# Editing a nanobody against a TFIIB-type zinc ribbon-containing protein

The target is a TFIIB-type zinc ribbon-containing protein from the Bacteroidota/Chlorobiota group.

Target sequence: MNECKTERNDPYTNNKGTMKRFKDKGELLSHFYDYRIVACPKCSKPVDLQDLKVTCIHCGFNKEFKPVDSWYSLHPITVEIEDFLKISCCGHTLWAMNLEHLDFLERYVESDLRERAPNINKSLASRLPKWIKSKKNRSEILKGISRLRLRLNENNYKSKNTPS

Starting nanobody, numbered sequentially along the chain: QVQLQESGGGLVQPGGSLRLSCTASESLDDFQIVGWYRQISGKERELVARIHIWLGVIDYSDSVKGRFTITRDNTKNTVYLQMNSLKRGDTAVYYCNAYYLGPEPTKEIWGQGTQVTVSS

Folding the sequences together gives this model.
């Protein structure tokens, strides 16, 4: 083995030889609430749902959605609209709300060491679907994530929060 | 067909406890949201509690915070609502509700409801 004793040659490491460790820091949905990547109802291209509104840069579709109930009026997950980031995977549907959520899933799945959460069963990592947590599914899930990223690029997705 | 089956309703005295169960016909991992709504007689259905399967978020209405707890058991495809410190105002038909994350489109599913009555 090479002299880099801190890693297991995970190809996803930042410096090519460092093992990526996933530590459950208690991330909650609020870390991912800023926006949701949806399929435009008119042209199916990926666009942001933010502040209960879609303004499609591809076809001009523009709609403000009604909240499901008053105390969830700004919660994008309660809007009934088709998610763009979903794909059949491992006999299930692999889904992500947005890029930050997709990055979180990738970091979790690709890691060789997954530190246990504290005895608090409320973190995002602790509540992931069991088929996502299964290391035997790692390769197929990472391929699914890569395909979702490719679909965004092929459809000219541009996040409102990405510097241009 | 994706289905939700509720159970566990009944009659209980004020201050008592009940546990409702909602069992799905598919793996809970294939749902985006599973939760409980209730309909108090003469009112519209209102959210009680919901769990966001993939995001790990649990939402409670203000009227039940600290008294009700939503949990899940993936081995039984079941979501539970533990209701403690029940009040007469909690009397309602309780409905399980879920968003099934299928290929396309995502489908909203409702159970048939279970009656909870808080009375002496």
């Amino acid at each position: 083995m090479n002299e880099c004793k801190t890693e297991r040659n995970d190809p996803y490491t930042n410096n090519k030889g460092t093992m990526k460790r996933f530590k459950d820091k208690g991330e909650l949905l609020s870390h991912f609430y800023d926006y949701r990547i949806v399929a435009c109802p008119k042209c199916s291209k990926p666009v942001d749902l933010q502040d209960l509104k879609v303004t499609c840069i591809h076809c001009g579709f523009n709609k403000e959605f009604k909240p499901v109930d008053s105390w969830y009026s700004l919660h994008p997950i309660t809007v009934e609209i088709e998610d763009f980031l979903k794909i059949s995977c491992c006999g299930h549907t692999l889904w992500a709300m947005n890029l930050e959520h997709l990055d979180f899933l990738e970091r979790y799945v690709e890691s060789d060491l997954r530190e246990r959460a504290p005895n608090i069963n409320k973190s995002l990592a602790s509540r992931l679907p069991k088929w996502i947590k299964s290391k035997k599914n790692r390769s197929e899930i990472l391929k699914g994530i890569s395909r979702l990223r490719l679909r965004l690029n092929e459809n000219n997705y541009k996040s409102k929060n990405t510097p241009s | 067909q994706v289905q939700l089956q509720e159970s566990g309703g009944g009659l209980v005295q004020p201050g008592g406890s009940l546990r409702l169960s909602c069992t799905a016909s598919e793996s809970l991992d294939d749902f985006q949201i599973v939760g409980w709504y209730r309909q108090i007689s003469g009112k519209e259905r209102e959210l009680v509690a919901r769990i966001h399967i993939w995001l790990g978020v649990i939402d409670y209405s203000d009227s039940v915070k600290g008294r009700f707890t939503i949990t899940r058991d993936n081995t039984k495809n079941t979501v539970y609502l533990q209701m403690n410190s029940l009040k007469r105002g909690d009397t309602a038909v309780y409905y399980c509700n879920a968003y099934y994350l299928g290929p396309e489109p995502t489908k909203e599913i409702w159970g048939q409801g279970t009656q909870v009555t808080v009375s002496s």

Every structure and outcome here is a computed prediction, not a laboratory measurement.

## CDR2 and the target's hydrophobic side chains

The binder's H52, in CDR2, rests against target I77. What is the expected binding outcome of H52->N?

Prediction: Probably greatly diminished binding. The starting design remains the current lead.

The candidate cannot be placed reliably on the target. Asparagine is polar like histidine but has no ring, which suggests that the ring's packing surface matters.

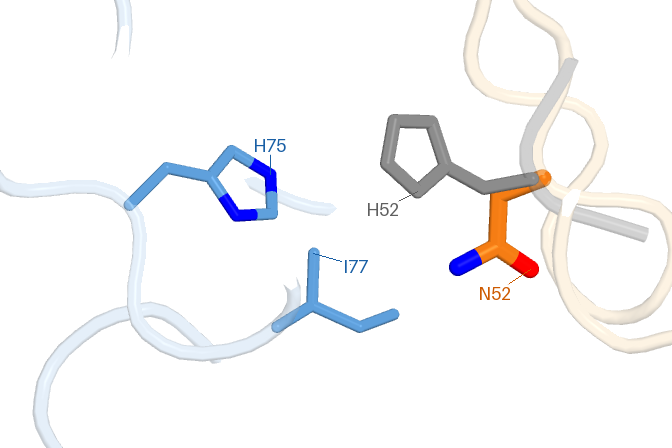
H52->N overlaid on the lead's pose near target H75 and I77, with the old side chain gray, the new one orange and target residues blue. The close-ups each come from a single predicted structure, whose polar contacts are dashed; the discussion ignores those that don't recur across predictions.

Nearby, the binder's W54 nestles among target T93, L94, W95, P129, W131 and I132. Should we expect W54->V to boost binding?

Prediction: No, expect a decline.

No dependable binding arrangement emerges. Valine is hydrophobic too, but probably too small to cover the patch that tryptophan spans.

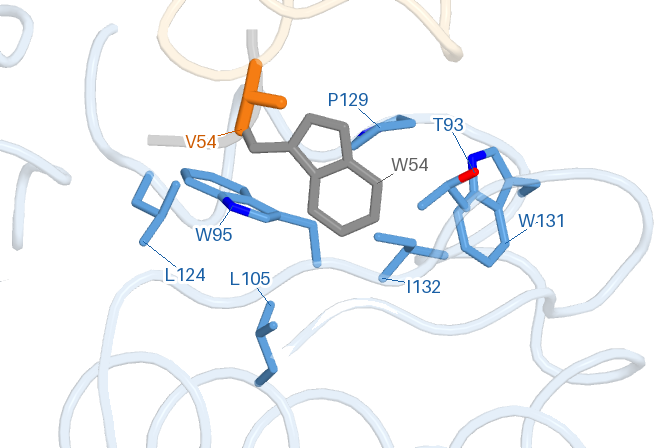
W54->V among target T93, W95, P129, W131 and I132.

The binder's R50, also in CDR2, forms a salt bridge with target D69 and leans on target Y72. Is R50->A a neutral edit for binding?

Prediction: No, it is predicted to be beneficial. This candidate becomes the current lead.

A50 makes no consistent contact, and the binder shifts. Its V57 leaves target L29, its D59 leaves target Y72, and its Y99 loses a hydrogen bond to target E80. These losses do not explain the improvement.

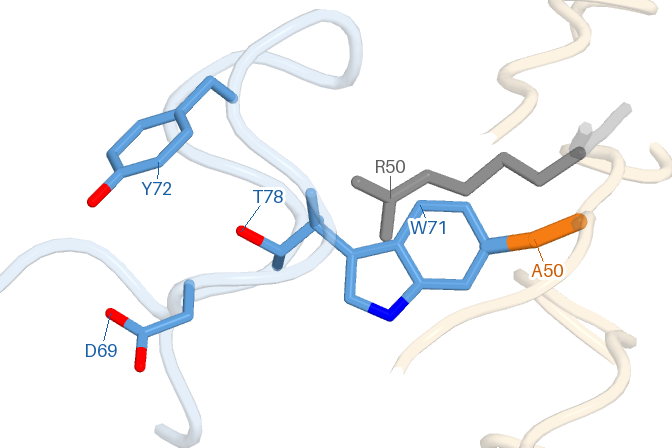
R50->A beside target D69, W71, Y72 and T78.

## CDR3 and CDR1

In CDR3, the binder's G102 only grazes target K86 and T93. What happens to affinity when G102->R is introduced?

Prediction: Modelled affinity holds about steady, and the lead keeps its glycine.

R102 settles against target T93 as the pose shifts, and binder D59 regains target Y72. Binder K107 forms a salt bridge with target E82 but also approaches the positive target K86, so attraction and repulsion may offset each other.

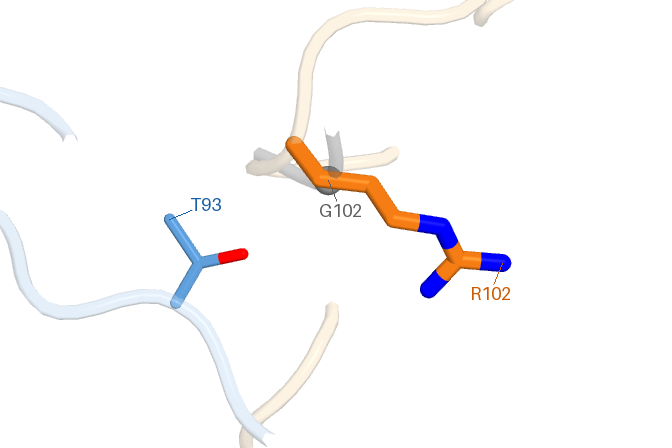
G102->R next to target T93.

The binder's I33, in CDR1, makes only glancing contact with target I77. Is complex formation favored or disfavored by I33->V?

Prediction: Disfavored in the computed complex.

V33 has no stable contact with the target. Valine is just one carbon smaller, but that carbon may help fill the interface or support the loop.

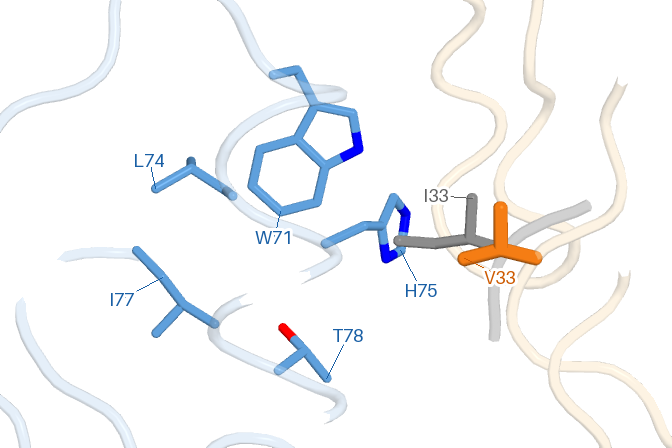
I33->V near target W71, H75, I77 and T78.

Also in CDR1, the binder's D30 lies against target H92. Does D30->N rate as positive, negative or null for affinity?

Prediction: Strongly negative, most likely.

The candidate has no trustworthy placement. Asparagine is nearly the same size as aspartate, so the likely cause is the lost charge or altered hydrogen bonding beside the histidine.

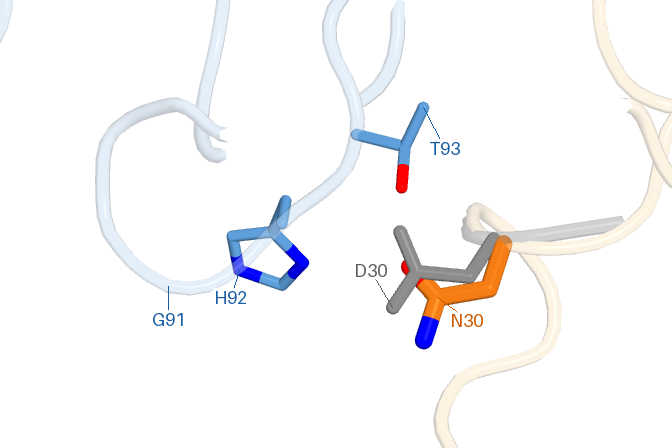
D30->N overlaid on the lead's pose near target G91, H92 and T93.

## The CDR2 surface and the tip of CDR3

The binder's V57 in CDR2 brushes target Y33, while its P105 in CDR3 just reaches target E82. What is the expected binding outcome of V57->F + P105->K?

Prediction: Probably improved binding. Both edits join R50->A in the current lead.

F57 lies against target Y72 and H75, and K105 lightly contacts target E82 and K86. Binder P103 gains target S88, while binder D29 leaves target W131 and binder Q32 loses its hydrogen bond to target D83. A larger aromatic surface and a positive charge near a glutamate could each help, but this candidate cannot separate them.

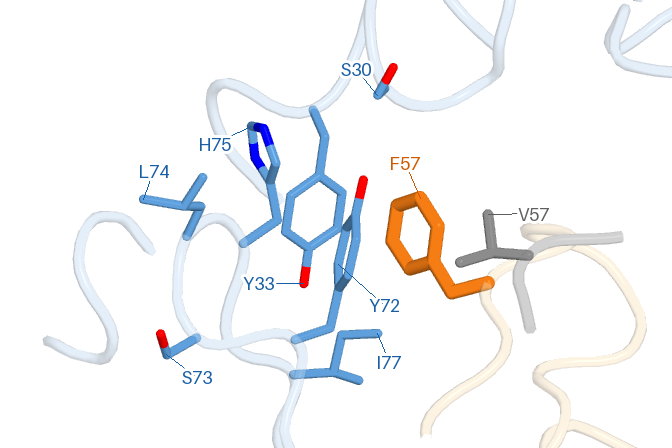
V57->F among target Y33, Y72, H75 and I77.

The binder's A50 has no regular partner on the target. Should we expect the reversal A50->R to boost binding?

Prediction: No, expect little change. Alanine stays.

R50 recovers its salt bridge with target D69. The attraction may only repay the cost of immobilizing a long side chain and stripping water from it.

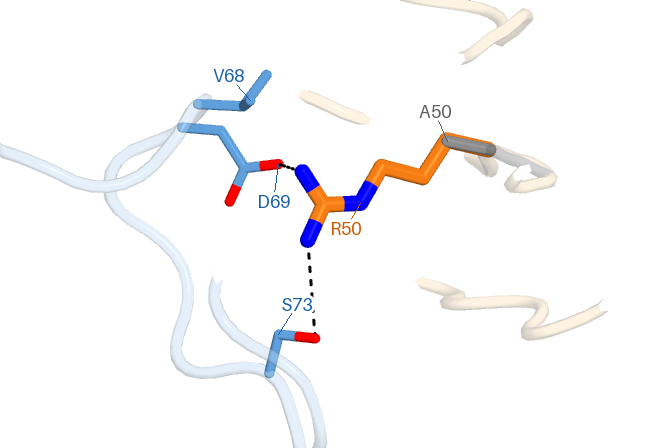
A50->R near target V68, D69 and S73.

In the current lead, W54 sits against target W95, P129, W131 and I132. Is W54->D neutral as far as binding goes?

Prediction: No, it is expected to be severely detrimental.

No convincing complex appears. Aspartate removes the broad ring and brings a charge to a nonpolar patch, probably a double penalty.

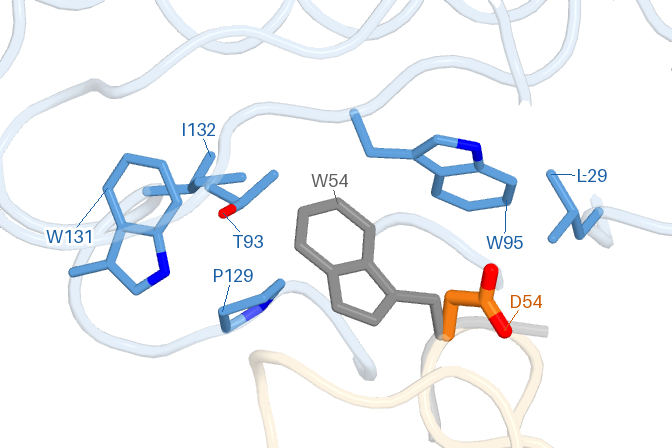
W54->D overlaid on the lead's pose among target W95, P129, W131 and I132.

## CDR3 along the target's strands

The binder's G102 now makes a backbone hydrogen bond to target K86. What happens to affinity when G102->R is introduced into this lead?

Prediction: Computed affinity rises, and the candidate becomes the current lead.

R102 keeps the backbone bond, and binder Q32 recovers its hydrogen bond to target D83. The arginine side chain gains no clear partner, so its effect may be indirect. The same edit was neutral before F57 and K105 arrived, showing that an edit's value can depend on the rest of the binder.

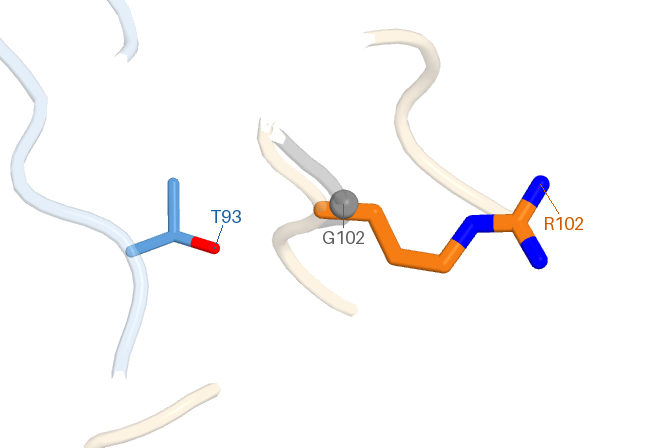
G102->R beside target T93.

The binder's T106 hydrogen bonds to target E82 and K86, and its backbone also bonds to that glutamate. Is complex formation favored or disfavored by T106->Q?

Prediction: It is expected to be disfavored.

Q106 retains the backbone bond, but its side chain bonds to the backbone of target T78 instead. Binder P103 also gains target T93. Glutamine is probably too long to reproduce threonine's close polar contacts.

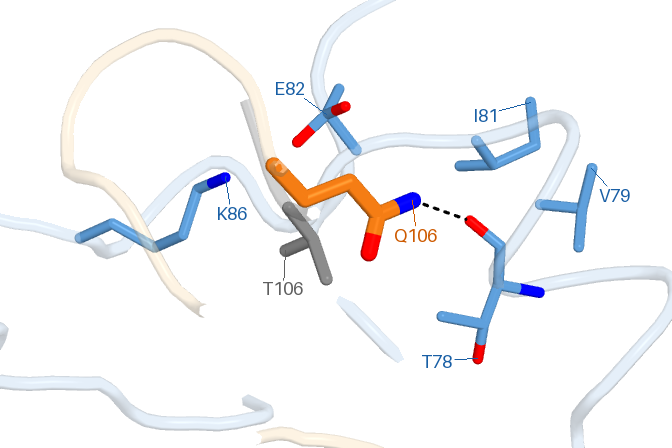
T106->Q near target T78, V79, E82 and K86.

The binder's L101 fits against target T93 and W95, with a backbone hydrogen bond to the former. Is L101->T positive, negative or null for affinity?

Prediction: Negative, most likely.

T101 holds on to target T93 but loses target W95. Binder P103 picks up target T93, and binder D29 loses its bond to the backbone of target K130. Leucine's longer nonpolar reach toward the tryptophan seems to matter.

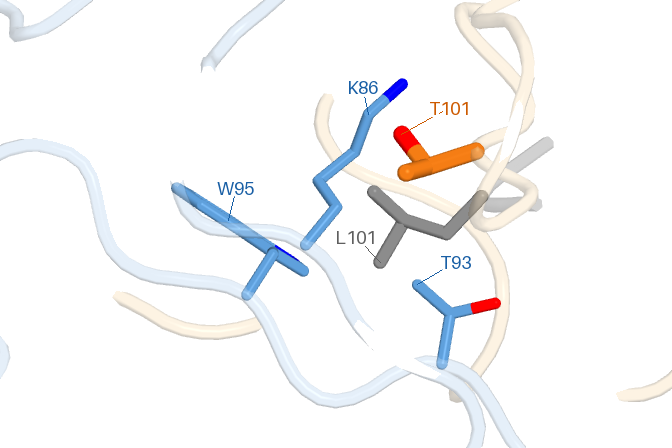
L101->T beside target K86, T93 and W95.

## Across the binding loops

Back in CDR2, the binder's A50 still lacks a lasting target contact. What is the expected binding outcome of A50->R with R102 in place?

Prediction: Probably unchanged binding. The lead keeps A50.

This time R50 rests on target Y72, without the salt bridge. Alanine's early advantage apparently depended on the starting design.

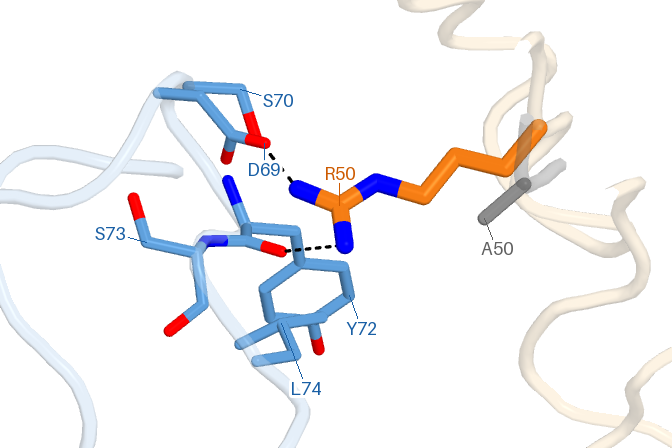
A50->R near target D69, S70, Y72 and S73.

In the current lead, F57 lies against target L29 and Y33, and binder K105 against target E82. Should we expect F57->I + K105->P to boost binding?

Prediction: No, expect a decline.

I57 keeps only target Y33, and P105 makes no persistent contact. Binder L101 moves its backbone bond from target T93 to target K86, while binder R102 loses its own. Binder Q32 replaces Y99 against target T78, and binder K107 gains a salt bridge with target E82. Reduced packing, a rearranged CDR3 or both could be responsible.

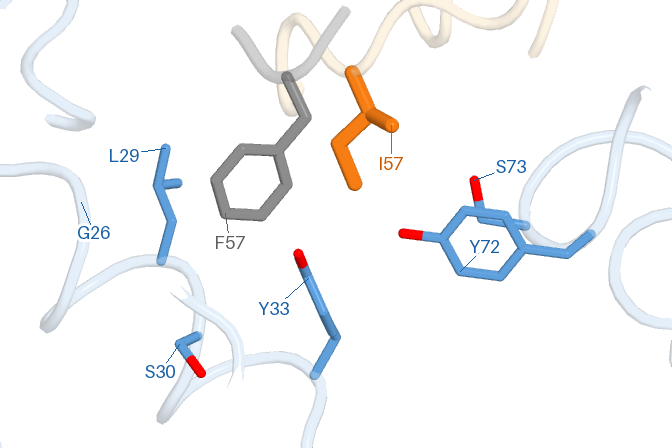
F57->I among target L29, S30, Y33 and Y72.

The binder's R102 bonds through its backbone to target K86, and its K105 touches target E82. Is R102->L + K105->P neutral for binding?

Prediction: No, it is predicted to be highly detrimental.

The binder finds no credible position. The pair removes positive charges from CDR3 and constrains its backbone, which may disrupt the loop's fit, though neither edit can be blamed alone.

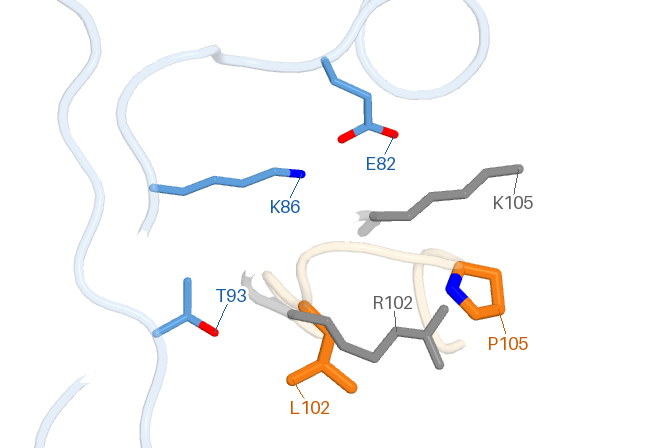
R102->L + K105->P near target E82, K86 and T93.

The binder's W54 covers target W95, P129, W131 and I132, while its neighbor L55 meets target L29, Y33 and W95. What happens to affinity with W54->F + L55->K?

Prediction: Modelled affinity falls sharply.

The complex is too uncertain to assign contacts. Phenylalanine offers a smaller ring and lysine puts a charge among hydrophobic residues, so either could contribute.

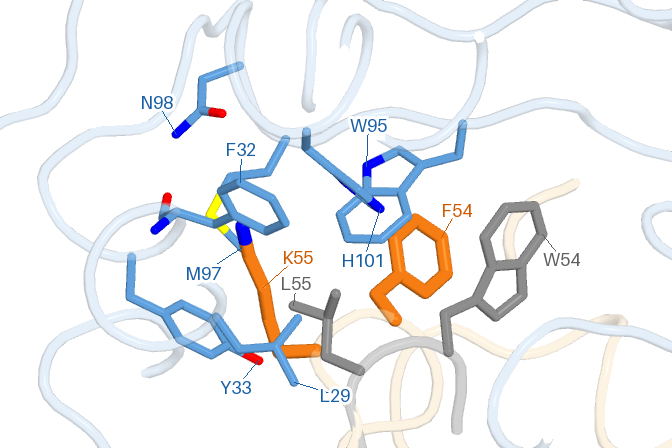
W54->F + L55->K overlaid on the lead's pose near target L29, F32, Y33 and W95.

The next candidate changes only the binder's W54, on that same patch around target W95 and P129. Is complex formation favored or disfavored by W54->E?

Prediction: It is expected to be heavily disfavored.

Again no reliable placement emerges. Glutamate reaches farther than aspartate, but probably faces the same difficulty of burying a charge against a nonpolar surface.

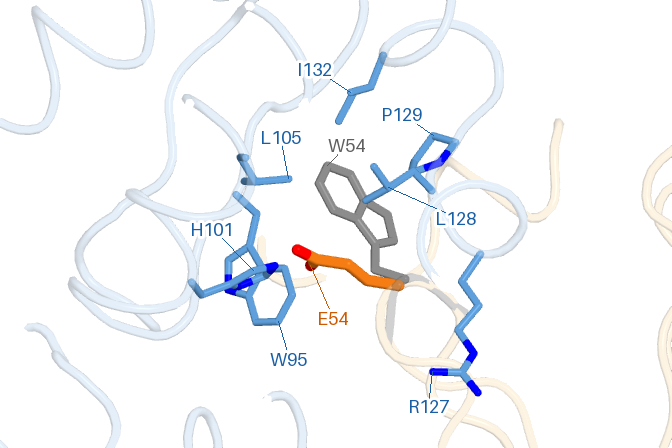
W54->E overlaid on the lead's pose near target W95, R127, P129 and I132.

The binder's I33 now rests on target H75. Its D59, in CDR2, lies against target Y72 and hydrogen bonds to that residue's backbone. Does I33->V + D59->S rate as positive, negative or null for affinity?

Prediction: Strongly negative, most likely.

The binder adopts a different pose, with V33 against target W71 and S59 skimming target S70 and W71. I33->V alone hurt an earlier lead, and losing the aspartate's hydrogen bond may add to the damage, but D59->S is never tested separately.

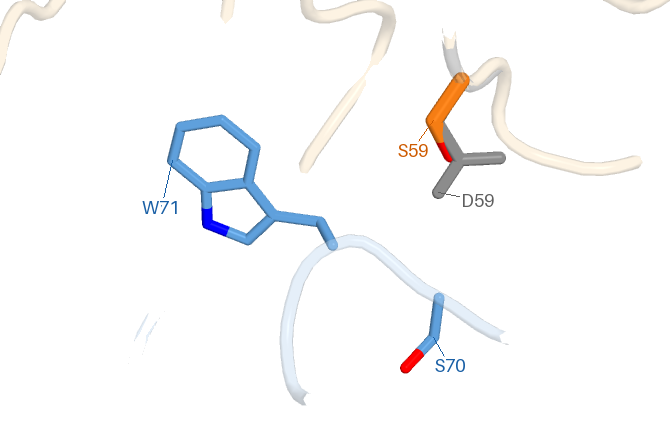
D59->S near target S70 and W71, with the lead overlaid on the candidate's pose.

## What this target wants from a binder

The best design carries R50->A + V57->F + G102->R + P105->K. It is predicted to bind far better than the starting nanobody, with moderate confidence in the modelled interface.

Final sequence: QVQLQESGGGLVQPGGSLRLSCTASESLDDFQIVGWYRQISGKERELVAAIHIWLGFIDYSDSVKGRFTITRDNTKNTVYLQMNSLKRGDTAVYYCNAYYLRPEKTKEIWGQGTQVTVSS

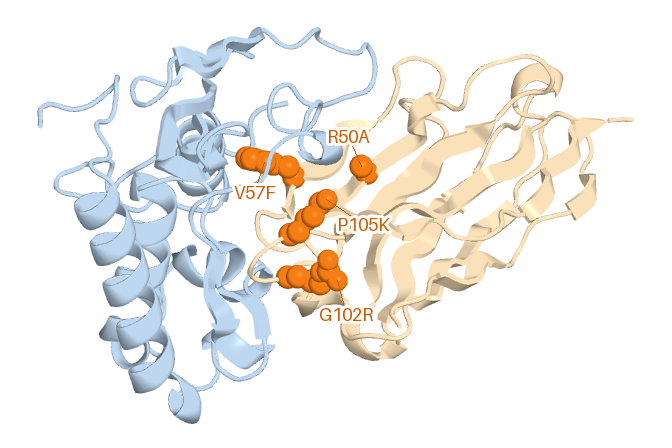
The final complex, with the target pale blue, the binder pale orange and side chains that differ from the start as orange spheres.

The predictions favor a hydrophobic center around target W95, formed by the binder's H52, W54, L55 and L101. Tryptophan at 54, which also reaches target P129, W131 and I132, has the strongest support. Histidine is preferred to asparagine at 52, and leucine to threonine at 101. Binder L55 and F57 extend the nonpolar surface over target L29 and Y33, although both positions were edited only in pairs.

Around that center, the predictions favor short polar side chains on the binder: aspartate at 30 for target H92, threonine at 106 for target E82 and K86, and possibly aspartate at 59 for target Y72. They also favor isoleucine at 33, and arginine at 102 once F57 and K105 are present. Binder position 50 accepts alanine or arginine in the later leads.

The edits to avoid are those that shrink or charge the hydrophobic center, neutralize binder D30 or lengthen binder T106. Both pairs restoring proline at 105 also fare worse. A new salt bridge is not enough reason to keep an edit, since none of the candidates that gain one improves predicted binding.